# Mutating a minibinder against YciE

The target is the ferritin-like metal-binding protein YciE from Flavobacteriaceae.

Target sequence: MNDTKFDKDLEFLKDGPWDELSALTSHWKSDLEFYRDDLRFLHHLTDKYFMWITKQENLDMVKELKQGLFELGTMCTDLLAKVNKHLVQLGRLVENPNEADAGIIKTEHEHLEGEMSQFVKAFRDNRKEVFAITEYVVDSEQLASIMGN

Starting binder: MREFIELIEKNKKDKNSKFILFVLVLFDYAKLYKEYKEKGNEHGAEKTLESIEDFLDYISKSDDEDVREYVKIAKEEDMEDFVKFLLEYLDN

Structure prediction before any mutation:
């Protein structure tokens, strides 16, 4: 009898991490959907508070800020598409494991993890910049009437 | 929560644009939280509370004394209770 340890190791490989990776990827999807909404929220903030700007320097800063928000929106949409595709592939592996596909999908998962980490950092840095530029512009334009709108 | 109201009214009277802007951002996050709760999206609601905490941390370093005081009071509260106060203030 080939030993029970080998059979148990094979059973562990069949039960692998696919359920765990699927749960993590679903969490990434939910996070990206939130970030997409938060980017829309930040766009609304820029529209709401910057419509009264008259100084060219401030207009240029807001233009650059909006470009950064647009670029993050594009990154978010692209990453969400990759995460959705990855989730489908993980679902197929749960149903019908394939050793060759498994290796490729594990590598893709590690790559997506890096892209998620990079996106979250970029998002938080940009959000801080939105707040800092908004604060600067409000002071520079002396927009006390922002409360009125 | 009277301290929150007093700070807001003082800074509105003083036309402190920085303070007023930060409070308006907090109001907008509170509305986003309410929208998630109404949709039953608990994950979105929790992430919104994290964003509010991140924002409070950002403004806690402000050179404006009233902003720092506002953050101090807000951090003494449970975040859901703080958001409830913001929403109640808006309804009045």
């Amino acid at each position: 009898m080939n030993d029970t340890k080998f059979d148990k190791d094979l059973e562990f490989l069949k039960d692998g991490p696919w359920d765990e990776l699927s749960a993590l990827t679903s969490h990434w999807k939910s996070d990206l959907e939130f970030y997409r909404d938060d980017l829309r929220f930040l766009h609304h903030l820029t529209d709401k508070y910057f419509m009264w700007i008259t100084k060219q320097e401030n207009l240029d800063m807001v233009k650059e800020l909006k470009q950064g928000l647009f670029e993050l929106g594009t990154m978010c949409t692209d990453l969400l598409a990759k995460v959705n595709k990855h989730l489908v592939q993980l679902g197929r592996l749960v149903e019908n494991p394939n050793e060759a596909d498994a290796g490729i999908i594990k590598t893709e998962h590690e790559h997506l993890e890096g892209e998620m980490s990079q996106f979250v950092k970029a998002f938080r840095d940009n959000r801080k910049e939105v707040f800092a530029i908004t604060e600067y512009v409000v002071d520079s334009e002396q927009l006390a009437s922002i409360m009125g709108n | 929560m009277r301290e929150f109201i007093e700070l807001i009214e003082k800074n509105k009277k003083d036309k402190n644009s920085k303070f007023i802007l930060f409070v308006l951002v907090l109001f907008d996050y509170a509305k986003l939280y309410k929208e998630y709760k109404e949709k039953g999206n608990e994950h979105g609601a929790e992430k919104t509370l994290e964003s509010i905490e991140d924002f409070l941390d950002y403004i806690s370093k402000s050179d404006d004394e009233d902003v720092r005081e506002y953050v101090k009071i807000a951090k003494e509260e449970d975040m859901e209770d703080f958001v409830k106060f913001l929403l109640e203030y808006l309804d009045n």

All structures and effects on binding here are computed predictions, not measurements.

## Variant 1: I20L, Y36L and Y58K

On binder helix 2, Ile20 rests against target Met147, while Tyr36 touches target Phe34 and hydrogen-bonds to Asp37. On helix 3, Tyr58 lies against target Phe131 and hydrogen-bonds to Glu135 and the Ala132 backbone.

The variant ranks far worse than the starting design, which remains the template, the best design so far. The binder cannot be placed reliably. Losing the tyrosines' rings and hydroxyls may be responsible, but no single mutation can be blamed.

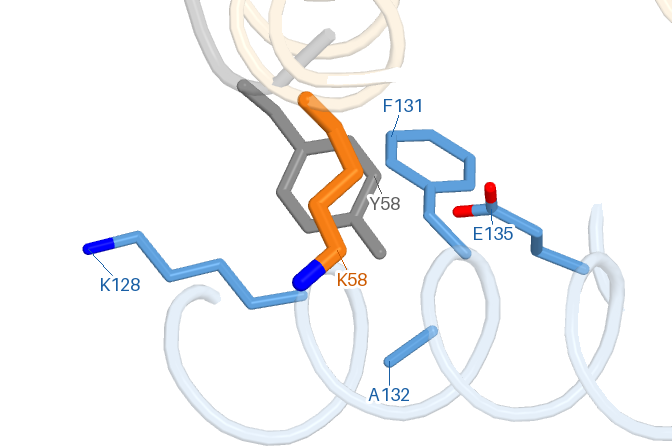
Y58K beside target Phe131, Ala132 and Glu135, with the old side chain gray, the new one orange and target residues blue. Only one of the repeated predictions is pictured each time, with dashes for its possible hydrogen bonds; the description keeps to bonds found in a majority of the models.

## Variant 2: K18Y, D28Y and Y58D

Lys18 and Asp28, on binder helix 2, form salt bridges with target Glu135 and Lys48 respectively. Binder Tyr58 also reaches Glu135.

This combination ranks far worse, and its placement is uncertain. The tyrosines cannot form those salt bridges, and the new Asp58 may repel target Glu135.

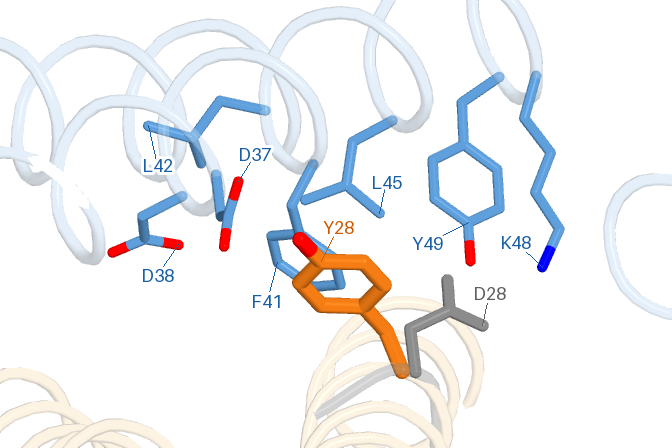
D28Y near target Phe41 and Lys48, with the variant overlaid on the template's pose.

## Variant 3: K47M

Lys47, on binder helix 3, leans against target Phe34.

Methionine ranks about the same and is not kept. It touches target Phe34 and Tyr35, suggesting that a long, flexible side chain serves here with or without a charge.

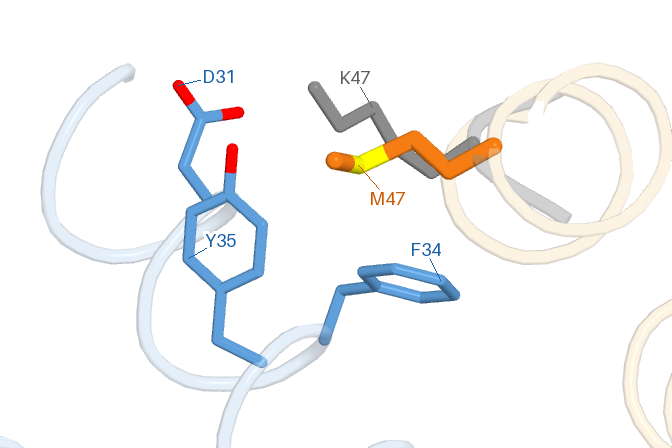
K47M beside target Asp31, Phe34 and Tyr35.

## Variant 4: F22L and H43L

Phe22, on binder helix 2, contacts target Glu135. His43, on helix 3, touches target Ser30 and hydrogen-bonds to Asp31.

The pair ranks worse. Binder Leu22 finds no lasting partner, Leu43 only grazes target Ser30, and binder Tyr58 loses its hydrogen bond to Glu135. Leucine cannot replace histidine's polar bond, which may explain part of the drop.

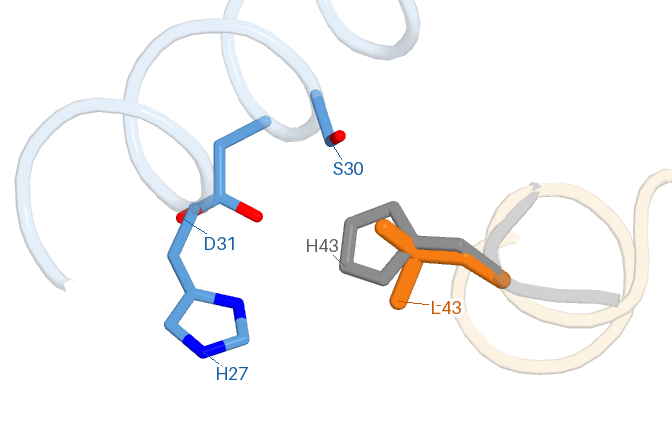
H43L near target His27, Ser30 and Asp31.

## Variant 5: I20L, Y58V and D78R

Binder Ile20 touches target Met147, and binder Tyr58 spans target Phe131, Ala132 and Glu135. Asp78 sits in a binder loop with no consistent target contact.

The variant ranks better and becomes the template. Leu20 still meets target Met147, Val58 nestles against target Lys128 and Phe131, and Arg78 stays out of contact. Binder Ser51 and Ser62 gain hydrogen bonds to target Asp38 and Glu135 respectively. Position 58 may need nonpolar packing more than a hydroxyl, though the mutations' effects cannot be separated.

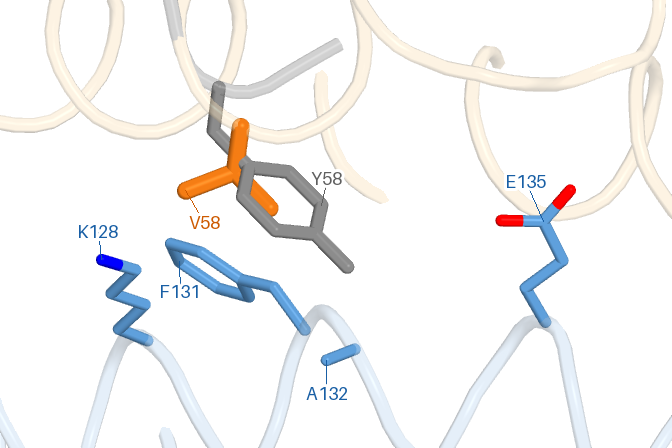
Y58V with target Lys128, Phe131, Ala132 and Glu135.

## Variant 6: V23A and K47M

Val23, on binder helix 2, has no regular target partner, while Lys47 now lies against target Phe34 and Tyr35.

The ranking is essentially unchanged, so the template stays. Met47 keeps both aromatic neighbors and also reaches target Asp31, but the extra contact brings no evident benefit.

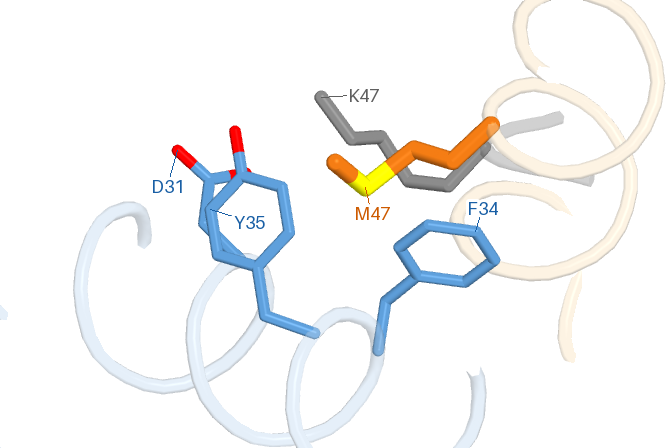
K47M among target Asp31, Phe34 and Tyr35.

## Variant 7: K18Q

In this template, binder Lys18 touches target Val138 and forms salt bridges with Glu135 and Asp139.

Glutamine ranks worse. It retains only the Val138 contact, and binder Ser62 loses its hydrogen bond to Glu135. Because this mutation comes alone, it is good evidence that this acidic patch of the target prefers a positive charge.

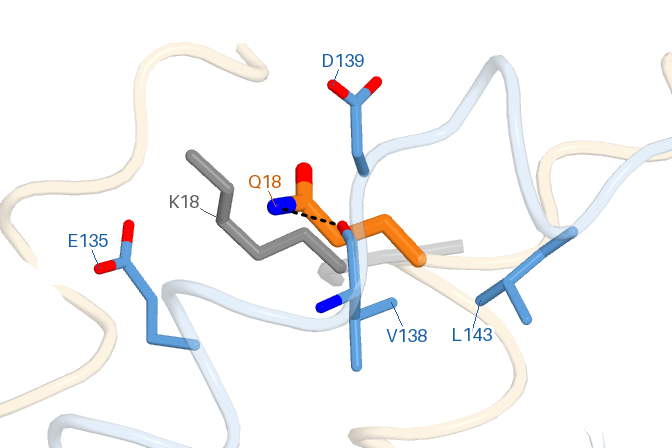
K18Q near target Glu135, Val138 and Asp139.

## Variant 8: V25Y

Val25, on binder helix 2, touches target Leu45.

Tyrosine ranks better and is carried forward. It keeps Leu45, extends to target Tyr49, Phe131 and Thr134, and hydrogen-bonds to Thr134. The ring probably fills a largely hydrophobic space between target helices, where its hydroxyl also finds a partner.

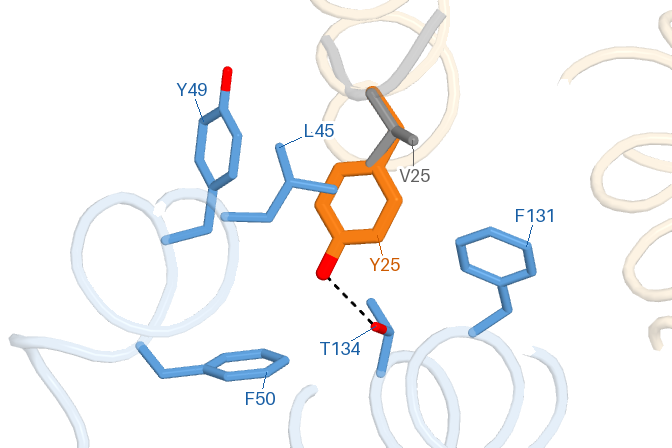
V25Y among target Leu45, Tyr49, Phe131 and Thr134.

## Variant 9: Y25T, K47Y and S62N

Binder Tyr25 stretches from target Leu45 to Thr134, and binder Lys47 rests on target Phe34 and Tyr35. Ser62, in a binder loop, hydrogen-bonds to target Glu135.

Together the mutations rank far worse, leaving no trustworthy model of the complex. Threonine is probably too short to cover tyrosine's contacts, although either other mutation could contribute.

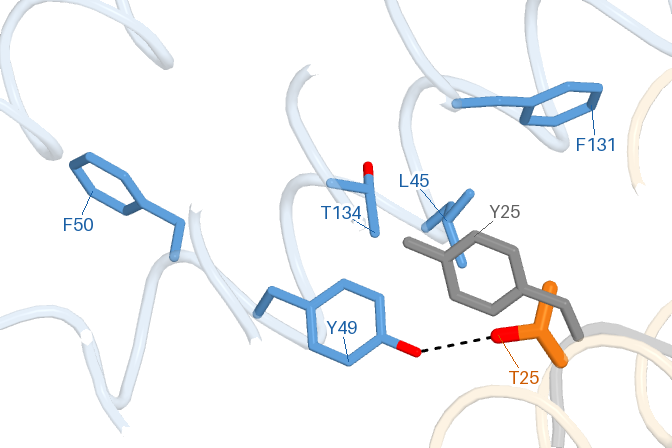
Y25T beside target Leu45, Tyr49, Phe131 and Thr134.

## Variant 10: D28M, L32F and D54N

Binder Asp28 pairs with target Lys48 and hydrogen-bonds to Tyr49. One helical turn along, Leu32 touches target Phe41. Asp54, on binder helix 3, forms salt bridges with target Arg124 and Arg127.

The result ranks far worse. Met28 touches only target Phe41, Phe32 lies against target Asp37 and Asp38, and Asn54 loses contact. Removing charge pairs and pressing a ring against acidic side chains are both plausible costs.

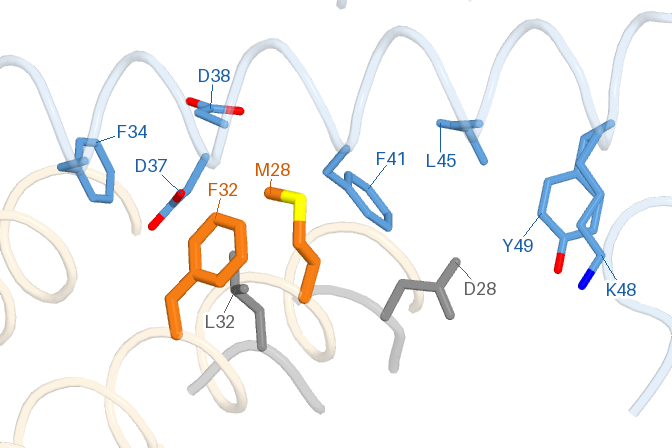
D28M and L32F near target Asp37, Asp38, Phe41 and Lys48.

## Variant 11: K15I, Y25H and S51D

Lys15, in a binder loop, just brushes target Ala144. Binder Tyr25 sits between target Leu45 and Thr134, and Ser51, on helix 3, hydrogen-bonds to target Arg127.

This set ranks far worse, with a placement too uncertain to interpret. Histidine offers less nonpolar surface than tyrosine, and Asp51 could be repelled by nearby target Asp38, but both explanations are tentative.

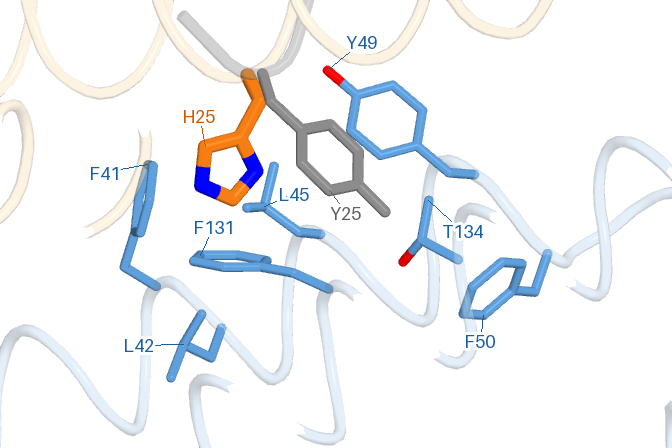
Y25H with target Leu45, Tyr49, Phe131 and Thr134.

## Variant 12: K15Y, L21W and D28F

Binder Lys15 skims target Ala144. On helix 2, Leu21 sits against target Tyr49 and Thr134, and Asp28 bonds to target Lys48 and Tyr49.

The aromatic trio ranks far worse. Trp21 adds target Leu45, Phe50 and Val138 to its neighbors, but the binder shifts position. Tyr15 has no stable partner, and Phe28 keeps only target Phe41. Tryptophan's bulk may displace the helix, while the lost salt bridge may leave it freer to move.

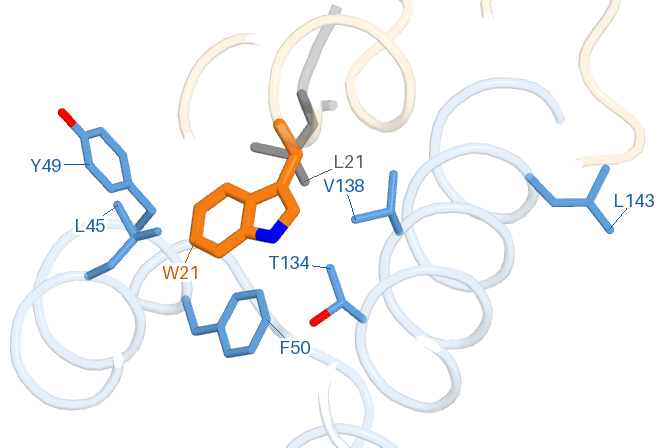
L21W among target Leu45, Tyr49, Phe50, Thr134 and Val138.

## Variant 13: Y25W and Y29H

Binder Tyr25 hydrogen-bonds to target Thr134. Tyr29, a turn further along helix 2, contacts target Phe41 and Phe131.

Replacing both ranks far worse. Trp25 reaches target Leu42 and Val130 but gives up Thr134, and His29 loses target Phe131. Tryptophan may fit the space poorly, or histidine may be too small to link the target's phenylalanines.

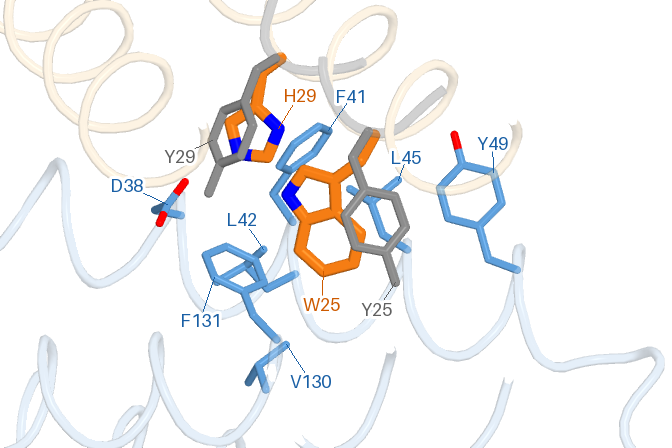
Y25W and Y29H near target Phe41, Leu42, Val130 and Phe131.

## Variant 14: L32V and N92S

Binder Leu32 rests on target Phe41, while Asn92, at the binder's C-terminus, makes no sustained target contact.

This pair ranks better and joins the template. Val32 still touches Phe41, Ser92 has no partner, and binder Ser17 loses its hydrogen bonds to the target backbone. The contacts do not explain the gain.

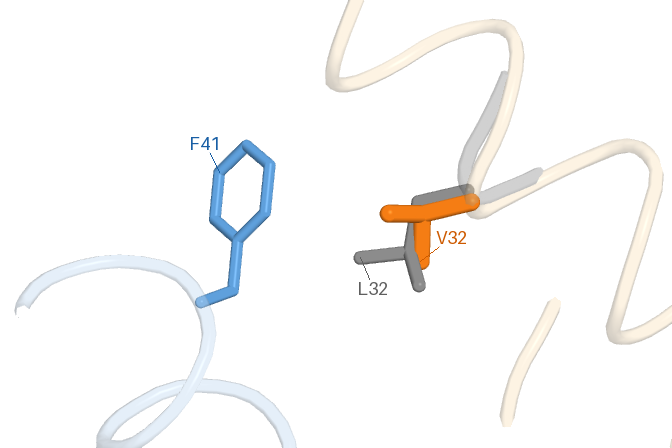
L32V beside target Phe41.

## Variant 15: K18Q and Y25V

Binder Lys18 pairs with target Glu135 and Asp139, and binder Tyr25 contacts target Leu45, Tyr49, Phe131 and Thr134.

The variant ranks far worse. Gln18 hardly reaches target Glu135 and Val138, and Val25 keeps just Leu45 and Tyr49. Losing the salt bridges and the Thr134 hydrogen bond together probably leaves this part of helix 2 poorly anchored.

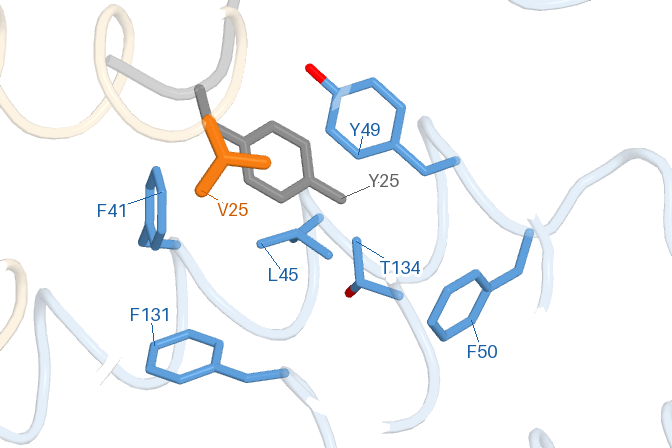
Y25V with target Leu45, Tyr49, Phe131 and Thr134.

## Variant 16: F22Q, Y25V and D54A

Binder Phe22 lies against target Thr134 and Glu135, and binder Tyr25 hydrogen-bonds to Thr134. On helix 3, Asp54 pairs with target Arg124 and Arg127.

This combination ranks better and becomes the template. Val25 again touches only target Leu45 and Tyr49, but Gln22 now hydrogen-bonds to Thr134 and Glu135. Ala54 makes only glancing contact, and binder Lys15 gains a salt bridge with target Glu141. Glutamine may take over tyrosine's polar role, making valine acceptable while Lys18 remains, though no variant tests F22Q alone.

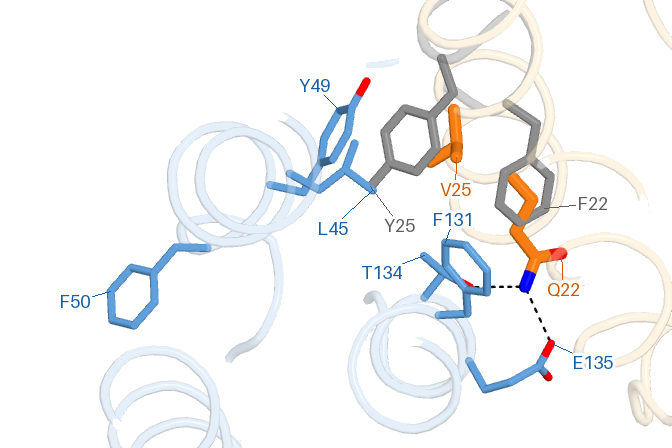
Y25V and F22Q near target Leu45, Tyr49, Thr134 and Glu135.

## What the predictions favor

Variant 16 is the best overall, ranking far better than the start with a confidently predicted interface. It carries I20L, F22Q, L32V, D54A, Y58V, D78R and N92S, and position 25 is back to valine.

Final binder: MREFIELIEKNKKDKNSKFLLQVLVLFDYAKVYKEYKEKGNEHGAEKTLESIEAFLDVISKSDDEDVREYVKIAKEERMEDFVKFLLEYLDS

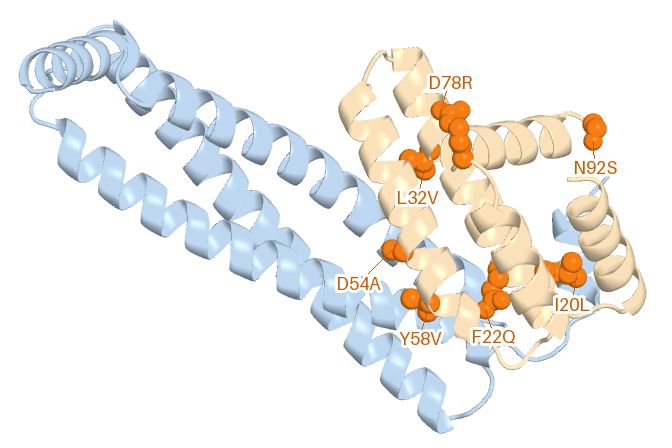
The final complex, with the target pale blue, the binder pale orange and side chains that differ from the start as orange spheres.

The predictions favor a nonpolar center of well-fitted side chains. Binder Leu21, Leu24, Val25, Tyr29 and Val32 cover target Phe41, Leu45 and Tyr49, while binder Phe55 and Val58 meet target Phe131. A hydrogen bond to target Thr134 appears useful, whether from binder Tyr25 or Gln22.

Around that center, the models favor matched polar partners. The clearest is a positive charge at binder position 18, facing target Glu135. The best designs also keep Asp28 opposite target Lys48, Tyr36 opposite target Asp37 and His43 opposite target Asp31, although these were changed only in combination. Binder position 47 accepts lysine or methionine, and the salt bridges at 54 can be spared in the final setting.

The predictions argue against neutralizing Lys18. Less certainly, since the mutations came in groups, they disfavor charge at position 58, bulky uncharged residues at 28, and tryptophan at 21 or 25.